Scientist: What surface does this 77-residue minibinder cover on its target, a Bacteroides protein of the prephenate dehydrogenase/arogenate dehydrogenase family?

The target: MRILILGAGKMGSFFTDVLSFQHETAVFDVNPHQLRFVYNTYRFTTLDEIKEFEPELVINAATVKYTLEAFRQVLPALPKDCIISDIASVKTGLKKFYEESGFRYVSTHPMFG

The starting binder: SSEFAKLLVALHVIIAYPQMAPPFNLNITIPPDDDDVEIEPSSPDATEEQKEAAKAAVEELKKRLKEILRRLKEEEQ

Here is the predicted structure of the unmutated complex.
Amino acid sequence: MRILILGAGKMGSFFTDVLSFQHETAVFDVNPHQLRFVYNTYRFTTLDEIKEFEPELVINAATVKYTLEAFRQVLPALPKDCIISDIASVKTGLKKFYEESGFRYVSTHPMFG
Amino acid sequence: SSEFAKLLVALHVIIAYPQMAPPFNLNITIPPDDDDVEIEPSSPDATEEQKEAAKAAVEELKKRLKEILRRLKEEEQ
């Protein structure tokens, strides 16, 4: 499966390491500096790279402040049958975004004690 | 750790979802100190056949997630 991961922080790097063994993965950030330590996966900074890749699934691993912005940056480049998802601990505005997006989605809320 | 285990459960659900081919979207909560996973399918224009399929898929997913969580807790020992 072609999987696009948003964000190159600890969480995005973890998902890339777990998934790249069995899936074709790419990590996106508009700031190339954020990708400087990303290995063994595609590193995208442009929407044209995303369009060429044709993601089947997007996993939003951006930090809480940037979760919605990350989706908005990439959504115009996604195939219409692409599935979008997140693991954000703070869901502010995500329900409305998902419902208005026109994409199928899986939103997850892992709660830590 | 349990934080790591919960991230793996979330990832498993996300990766399994496309292969389920469900007519609905999922909102999933994994509580902090509980083995129970809360799953809420969203199907605003679902037919009765789709609603029944959604119930069956949610029950199967809950069963799989409970087993995954149980195994991860045992491995932390």

Colleague: Its first helix lies across a largely hydrophobic patch, and its short strand pairs with the target strand spanning Y105 to H109. All structures and binding outcomes here are computed, not measured. Replaced residues are always the binder's, and those they touch are the target's.

Scientist: The first mutant has L7I, I14V and A21L. L7 packs on M11, F14 and F112; I14 on L57, I59, S85 and T108; A21 grazes R104. True or false: predicted binding weakens.

Colleague: True, greatly, with no reliable pose. Reshaping two helix anchors may spoil their fit.

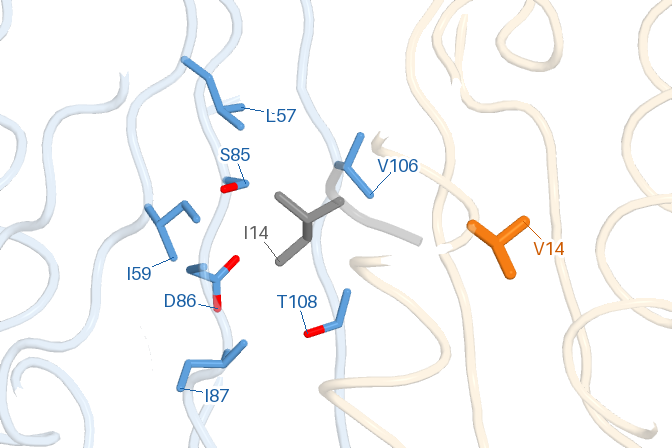
I14V laid onto the earlier pose near L57, I59 and T108, with the old side chain gray, the new orange and target residues blue. Each close-up shows one of several predicted models, with close polar atoms joined by dashes; the text follows the consensus of the predictions, so the two can differ.

Scientist: Take E3R, A21K and F24N. E3 rests on F112, while A21 and F24 brush R104. Can this mutant out-bind the working design, still our starting sequence?

Colleague: No, it is predicted to fall far short, without a trustworthy pose. Added positive charge near target K10 and R104 may be unwelcome.

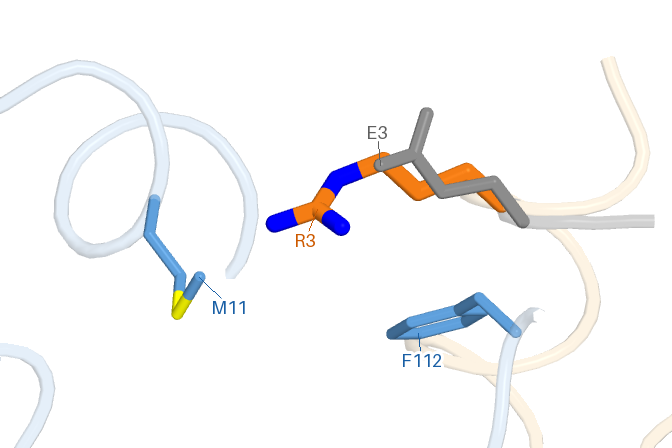
E3R beside target M11 and F112.

Scientist: F4 lies against F14, and T29 against M111. Is the binder worse after F4I and T29W?

Colleague: No, predicted binding is about the same. I4 nearly loses F14, while W29 reaches H109 as well as M111, so the effects may cancel.

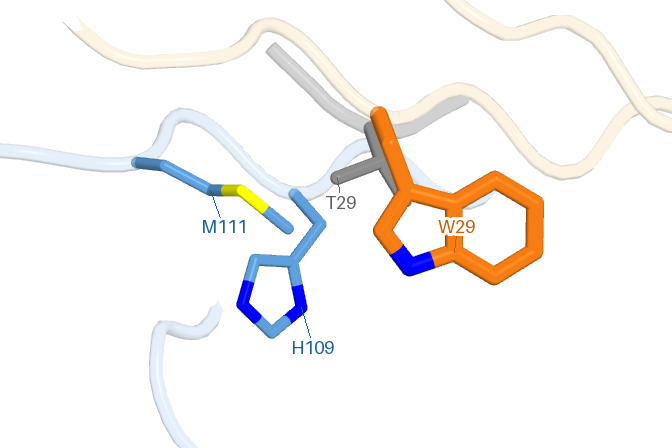
T29W beside target H109 and M111.

Scientist: Now L7F, N25R and L26T. L7 sits on M11, F14 and F112. N25 touches R104 and hydrogen-bonds to Y105's backbone; L26 pairs with Y105 and S107. True or false: modelled binding drops.

Colleague: True, steeply, and no dependable pose emerges. Arginine beside target R104 could be repelled, though any of the three may contribute.

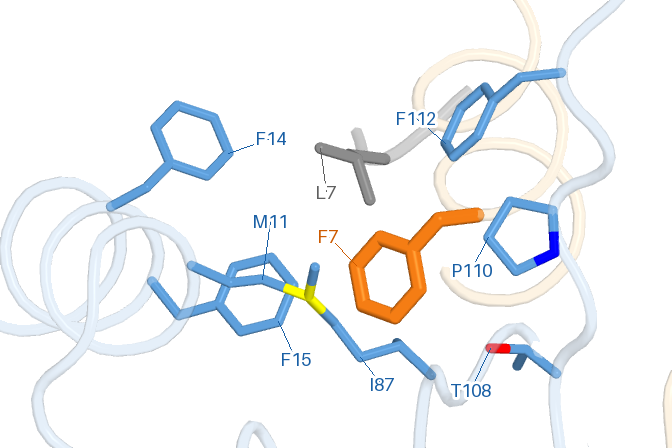
L7F laid onto the earlier pose near target M11, F14 and F112.

Scientist: I30 makes backbone hydrogen bonds with H109 and M111, and P32 leans on M111. Can I30M with P32R beat the working design?

Colleague: No, predicted binding is far weaker and the pose uncertain. Strand-favoring isoleucine and rigid proline may hold this end in shape.

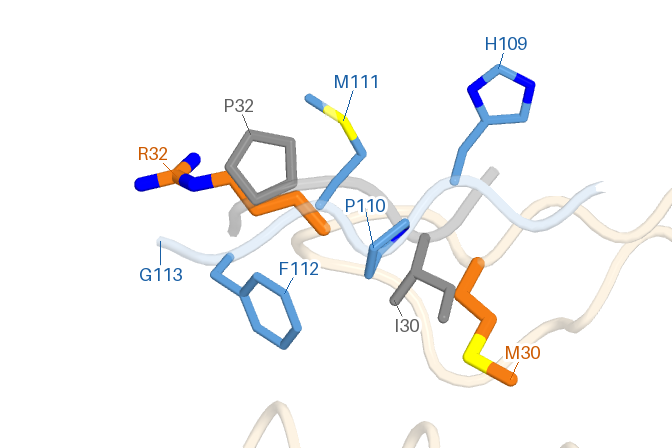
I30M and P32R near target H109 and M111.

Scientist: F24 skims R104, and N25 touches R104 and Y105. Is binding worse after F24H and N25D?

Colleague: Yes, much worse in the prediction, with no settled pose. The loop may need a hydrophobic residue at 24, or dislike charge at 25.

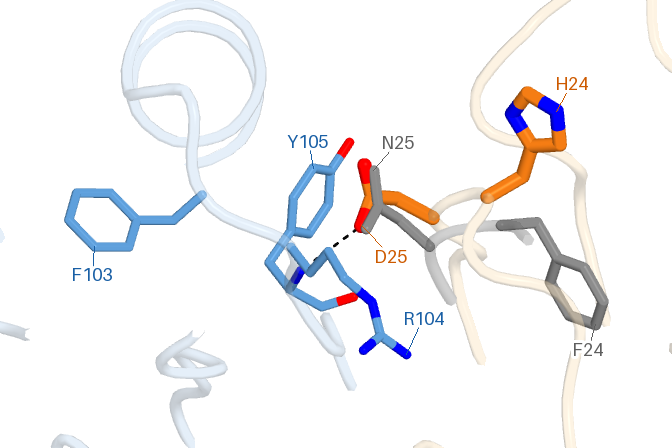
N25D and F24H near target R104 and Y105.

Scientist: A10 rests on T108, and V13 hardly reaches V106. True or false: A10G with V13P lowers predicted affinity.

Colleague: True, and the pose becomes doubtful. Glycine and proline both destabilize helices, a likely cause.

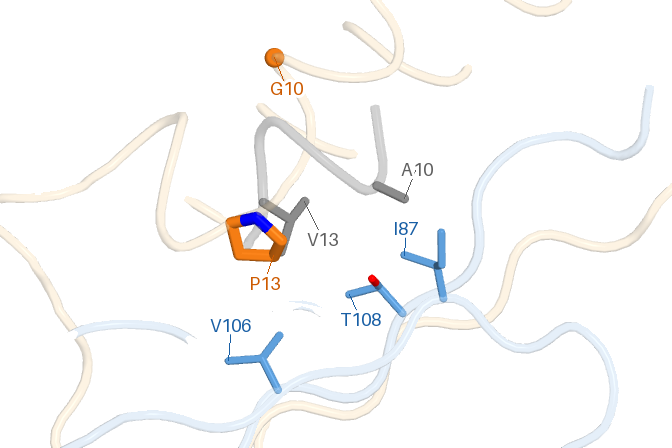
V13P and A10G near target V106 and T108.

Scientist: Next come E3V, Y17I and P32I. E3 touches F112 and P32 touches M111; Y17 covers I83, R104 and V106, hydrogen-bonding to R104. Can this mutant bind more tightly?

Colleague: No, it is predicted to fall short, lacking a firm pose. Isoleucine has neither tyrosine's ring nor its hydroxyl, which may matter.

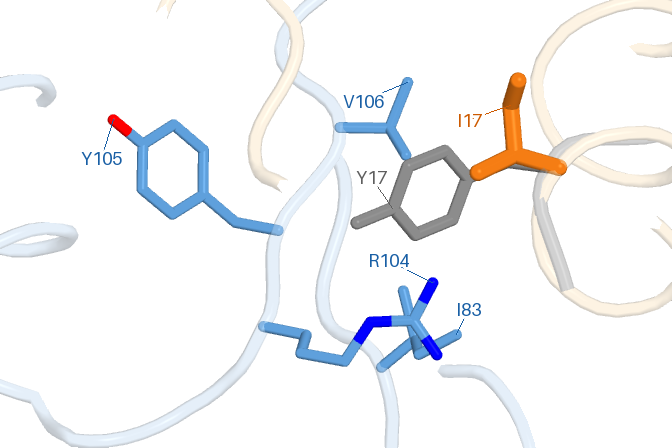
Y17I beside target I83, R104 and V106.

Scientist: L7 contacts M11, F14 and F112, and N25 bonds to Y105's backbone. Is the binder worse with L7F and N25Q?

Colleague: Yes, far worse as modelled, with no credible pose. Both L7F mutants also lengthen residue 25, so the blame can't be separated.

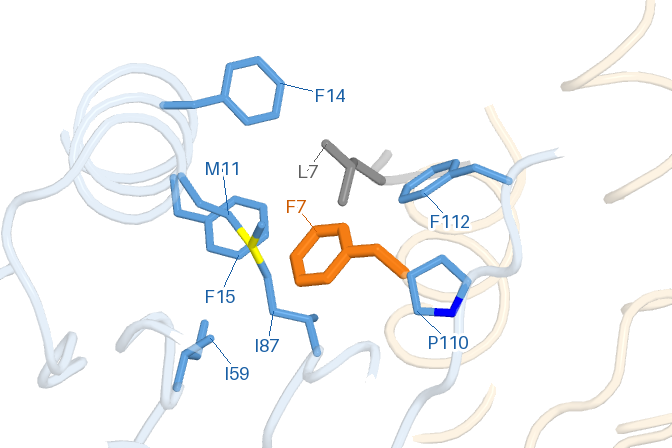
L7F laid onto the earlier pose near target M11, F15 and F112.

Scientist: P18 touches M1 and I83, and I28 pairs with S107 and H109. True or false: P18K with I28V weakens predicted binding.

Colleague: False, it strengthens, making this the working design. K18 adds E56, and V28 keeps the pairing while packing on T108, although K6 and Y17 each lose a hydrogen bond. Lysine may suit both the helix and the acidic neighbor, and valine may fit more snugly.

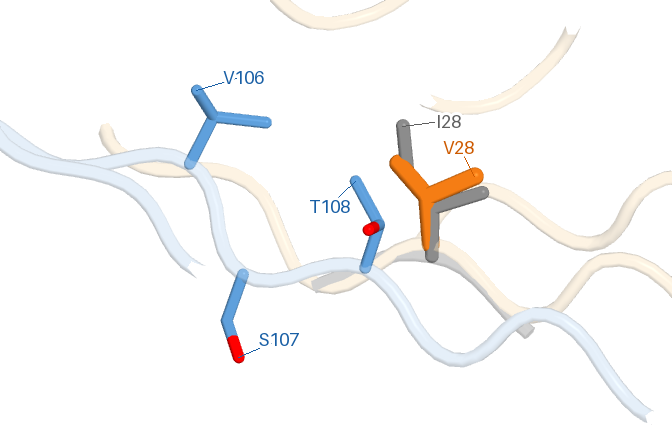
I28V beside target V106, S107 and T108.

Scientist: P22's backbone bonds to R104, and V28 pairs with the strand and touches T108. Can P22E with V28H out-bind the working design?

Colleague: No, predicted binding falls sharply, leaving no clear pose. Histidine may crowd T108, or the loop may miss proline's stiffness.

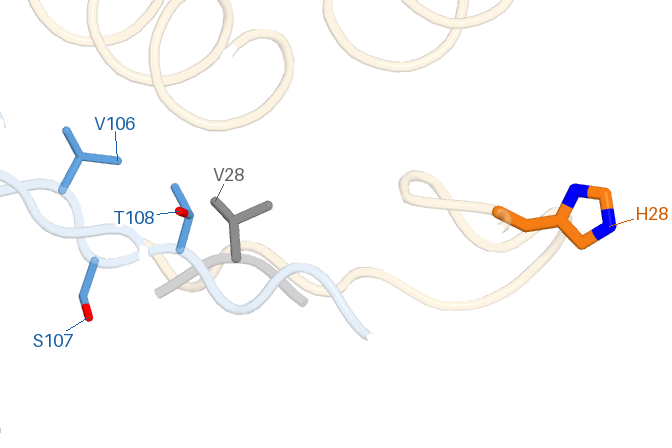
V28H laid onto the earlier pose near target S107 and T108.

Scientist: L11 nestles against F15, V18 and L19, and V28 against T108. Is binding worse after L11M and V28Y?

Colleague: Yes, predicted to be far worse, with no convincing pose. Again a ring at 28 may be too bulky, though methionine could also fit poorly.

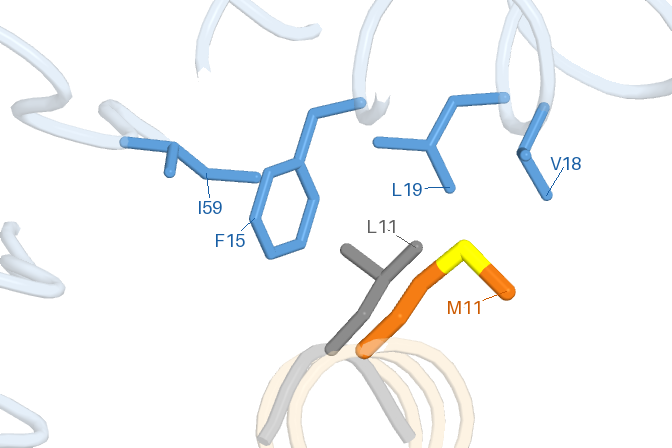
L11M beside target F15, V18 and L19.

Scientist: N25 meets R104 and Y105, and P31 just brushes M111. True or false: N25D with P31S reduces modelled affinity.

Colleague: True. Yet D25 keeps its contacts and adds a salt bridge to R104, while S31 still brushes M111. The contacts don't explain the loss.

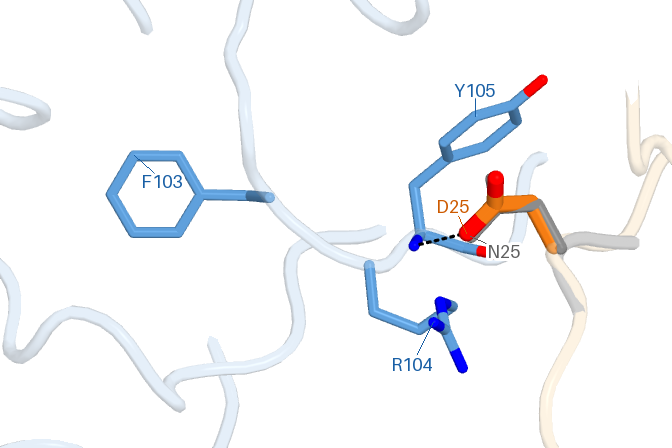
N25D beside target R104 and Y105.

Scientist: Y17 spans I83 and R104 through V106, and V28 pairs with S107 and H109. Can Y17F with V28P do better?

Colleague: No, predicted binding is much weaker and the pose unresolved. Proline lacks the backbone NH for strand pairing, so this says little about tyrosine's hydroxyl.

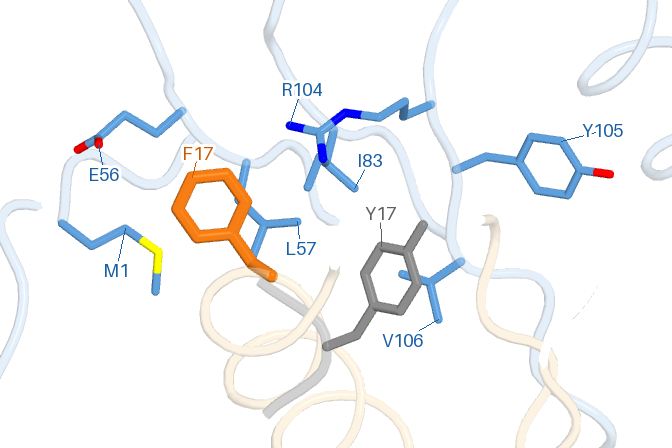
Y17F beside target I83, R104 and V106.

Scientist: N25 touches R104 and bonds to Y105; L26 pairs with Y105 and S107 and touches V106. Is the binder worse after N25G and L26I?

Colleague: No, the prediction is about level, so neither is kept. G25 loses nearly all contact, while I26 preserves leucine's. New hydrogen bonds from binder Y17 and A21 may compensate; asparagine seems dispensable here.

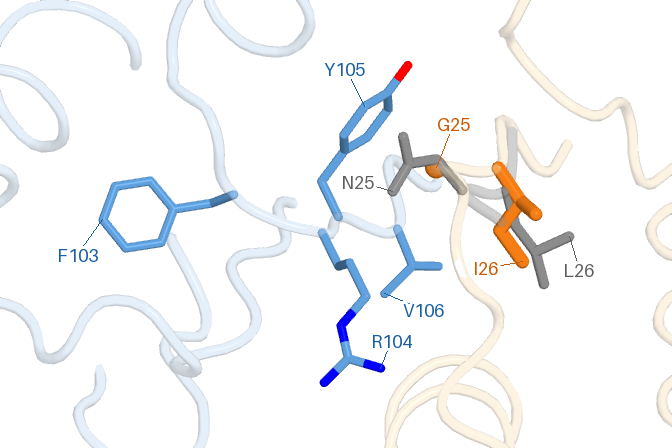
L26I and N25G near target R104, Y105 and V106.

Scientist: Consider L7Y, I15L and L26M. L7 touches M11, F14, F15 and F112; I15 touches M1 and L19; L26 pairs with the strand and touches V106. True or false: predicted binding weakens.

Colleague: False, it improves, and all three join the working design. Y7 trades F14 for I87 and P110, L15 retains only L19, and M26 keeps just the pairing. Binder E3 gains a salt bridge to K10. Tyrosine's reach may help, though it isn't isolated. The phenylalanine mutants may have suffered from lacking the hydroxyl or from their other replacements.

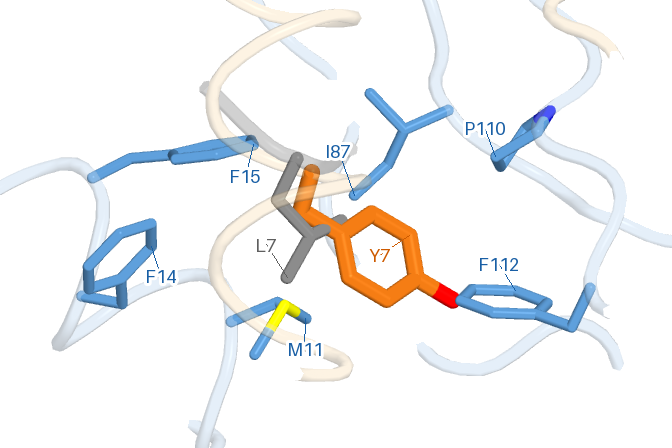
L7Y among target M11, F15, I87, P110 and F112.

Scientist: V13 now rests on T108, and F24 grazes R104. Can V13A with F24I out-bind the working design?

Colleague: Yes, it is predicted to, and both are kept. A13 eases off T108 as binder A10 and V28 settle onto it, and I24 still only grazes R104. Alanine's preference for helices may help.

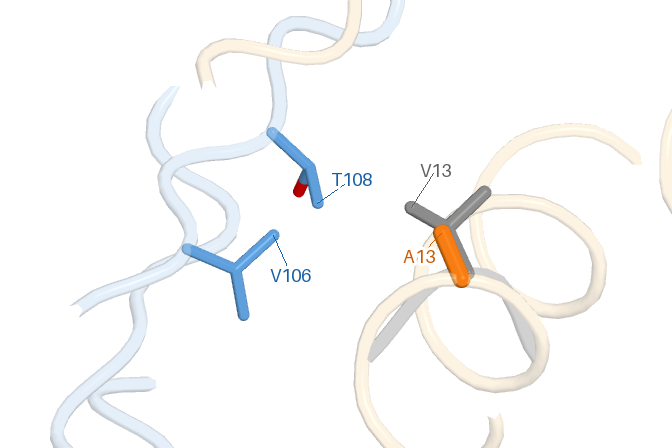
V13A near target V106 and T108.

Scientist: K6 touches F112, and D34 has no lasting contact. Is binding worse after K6A and D34E?

Colleague: No, computed binding hardly shifts, so the working design stays. A6 touches P110 and F112, and E34 remains free. Lysine's charge seems unnecessary here.

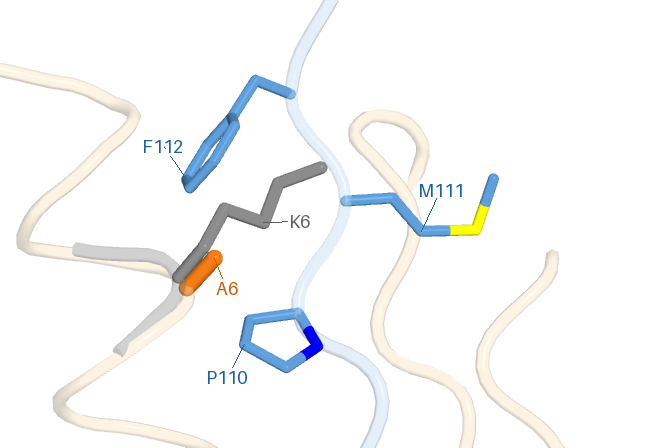
K6A beside target P110 and F112.

Scientist: L8 lies on F14, and T29 on M111. True or false: L8Y with T29L weakens predicted binding.

Colleague: False, it barely moves, and neither is kept. Y8 still meets F14, while L29 only skims H109 and M111. Both positions appear tolerant.

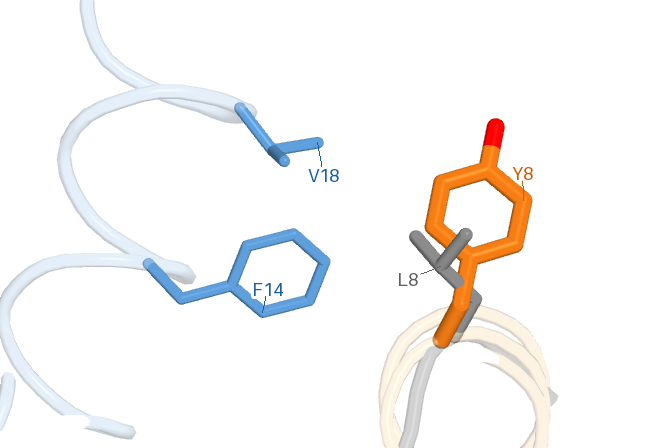
L8Y near target F14 and V18.

Scientist: Which design comes out best, then?

Colleague: The one carrying L7Y, V13A, I15L, P18K, F24I, L26M and I28V. It is predicted to bind far better than the start, with a confidently modelled interface.

Its sequence: SSEFAKYLVALHAILAYKQMAPPINMNVTIPPDDDDVEIEPSSPDATEEQKEAAKAAVEELKKRLKEILRRLKEEEQ

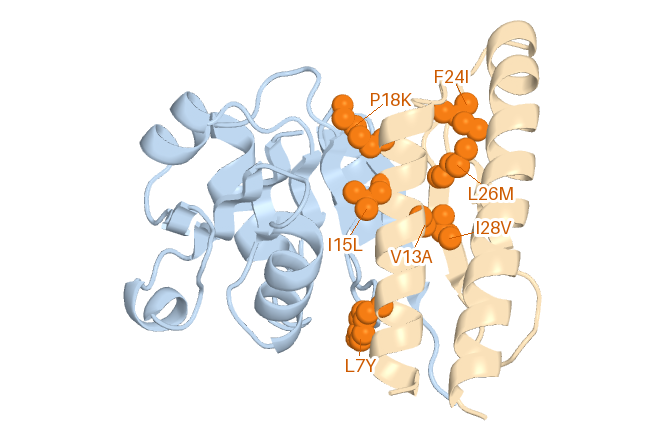
The final complex, with the target pale blue, the binder pale orange and side chains changed from the start as orange spheres.

Scientist: What does this target want from a binder?

Colleague: The predictions favor a stable helix with hydrophobic anchors: Y7 reaching target I87, P110 and F112, L11 against F15, V18 and L19, and I14 against L57 and I59. They favor Y17 over target V106, K18 beside E56, alanine at 10 and 13, and a hydrophobic residue at 24. Binder positions 26, 28 and 30 should pair with the target's strand, with compact valine at 28.

They disfavor glycine and proline in mid-helix, rings or proline at 28, and charged or longer side chains at 25. Every mutant combines replacements, so these single-position preferences remain inferences.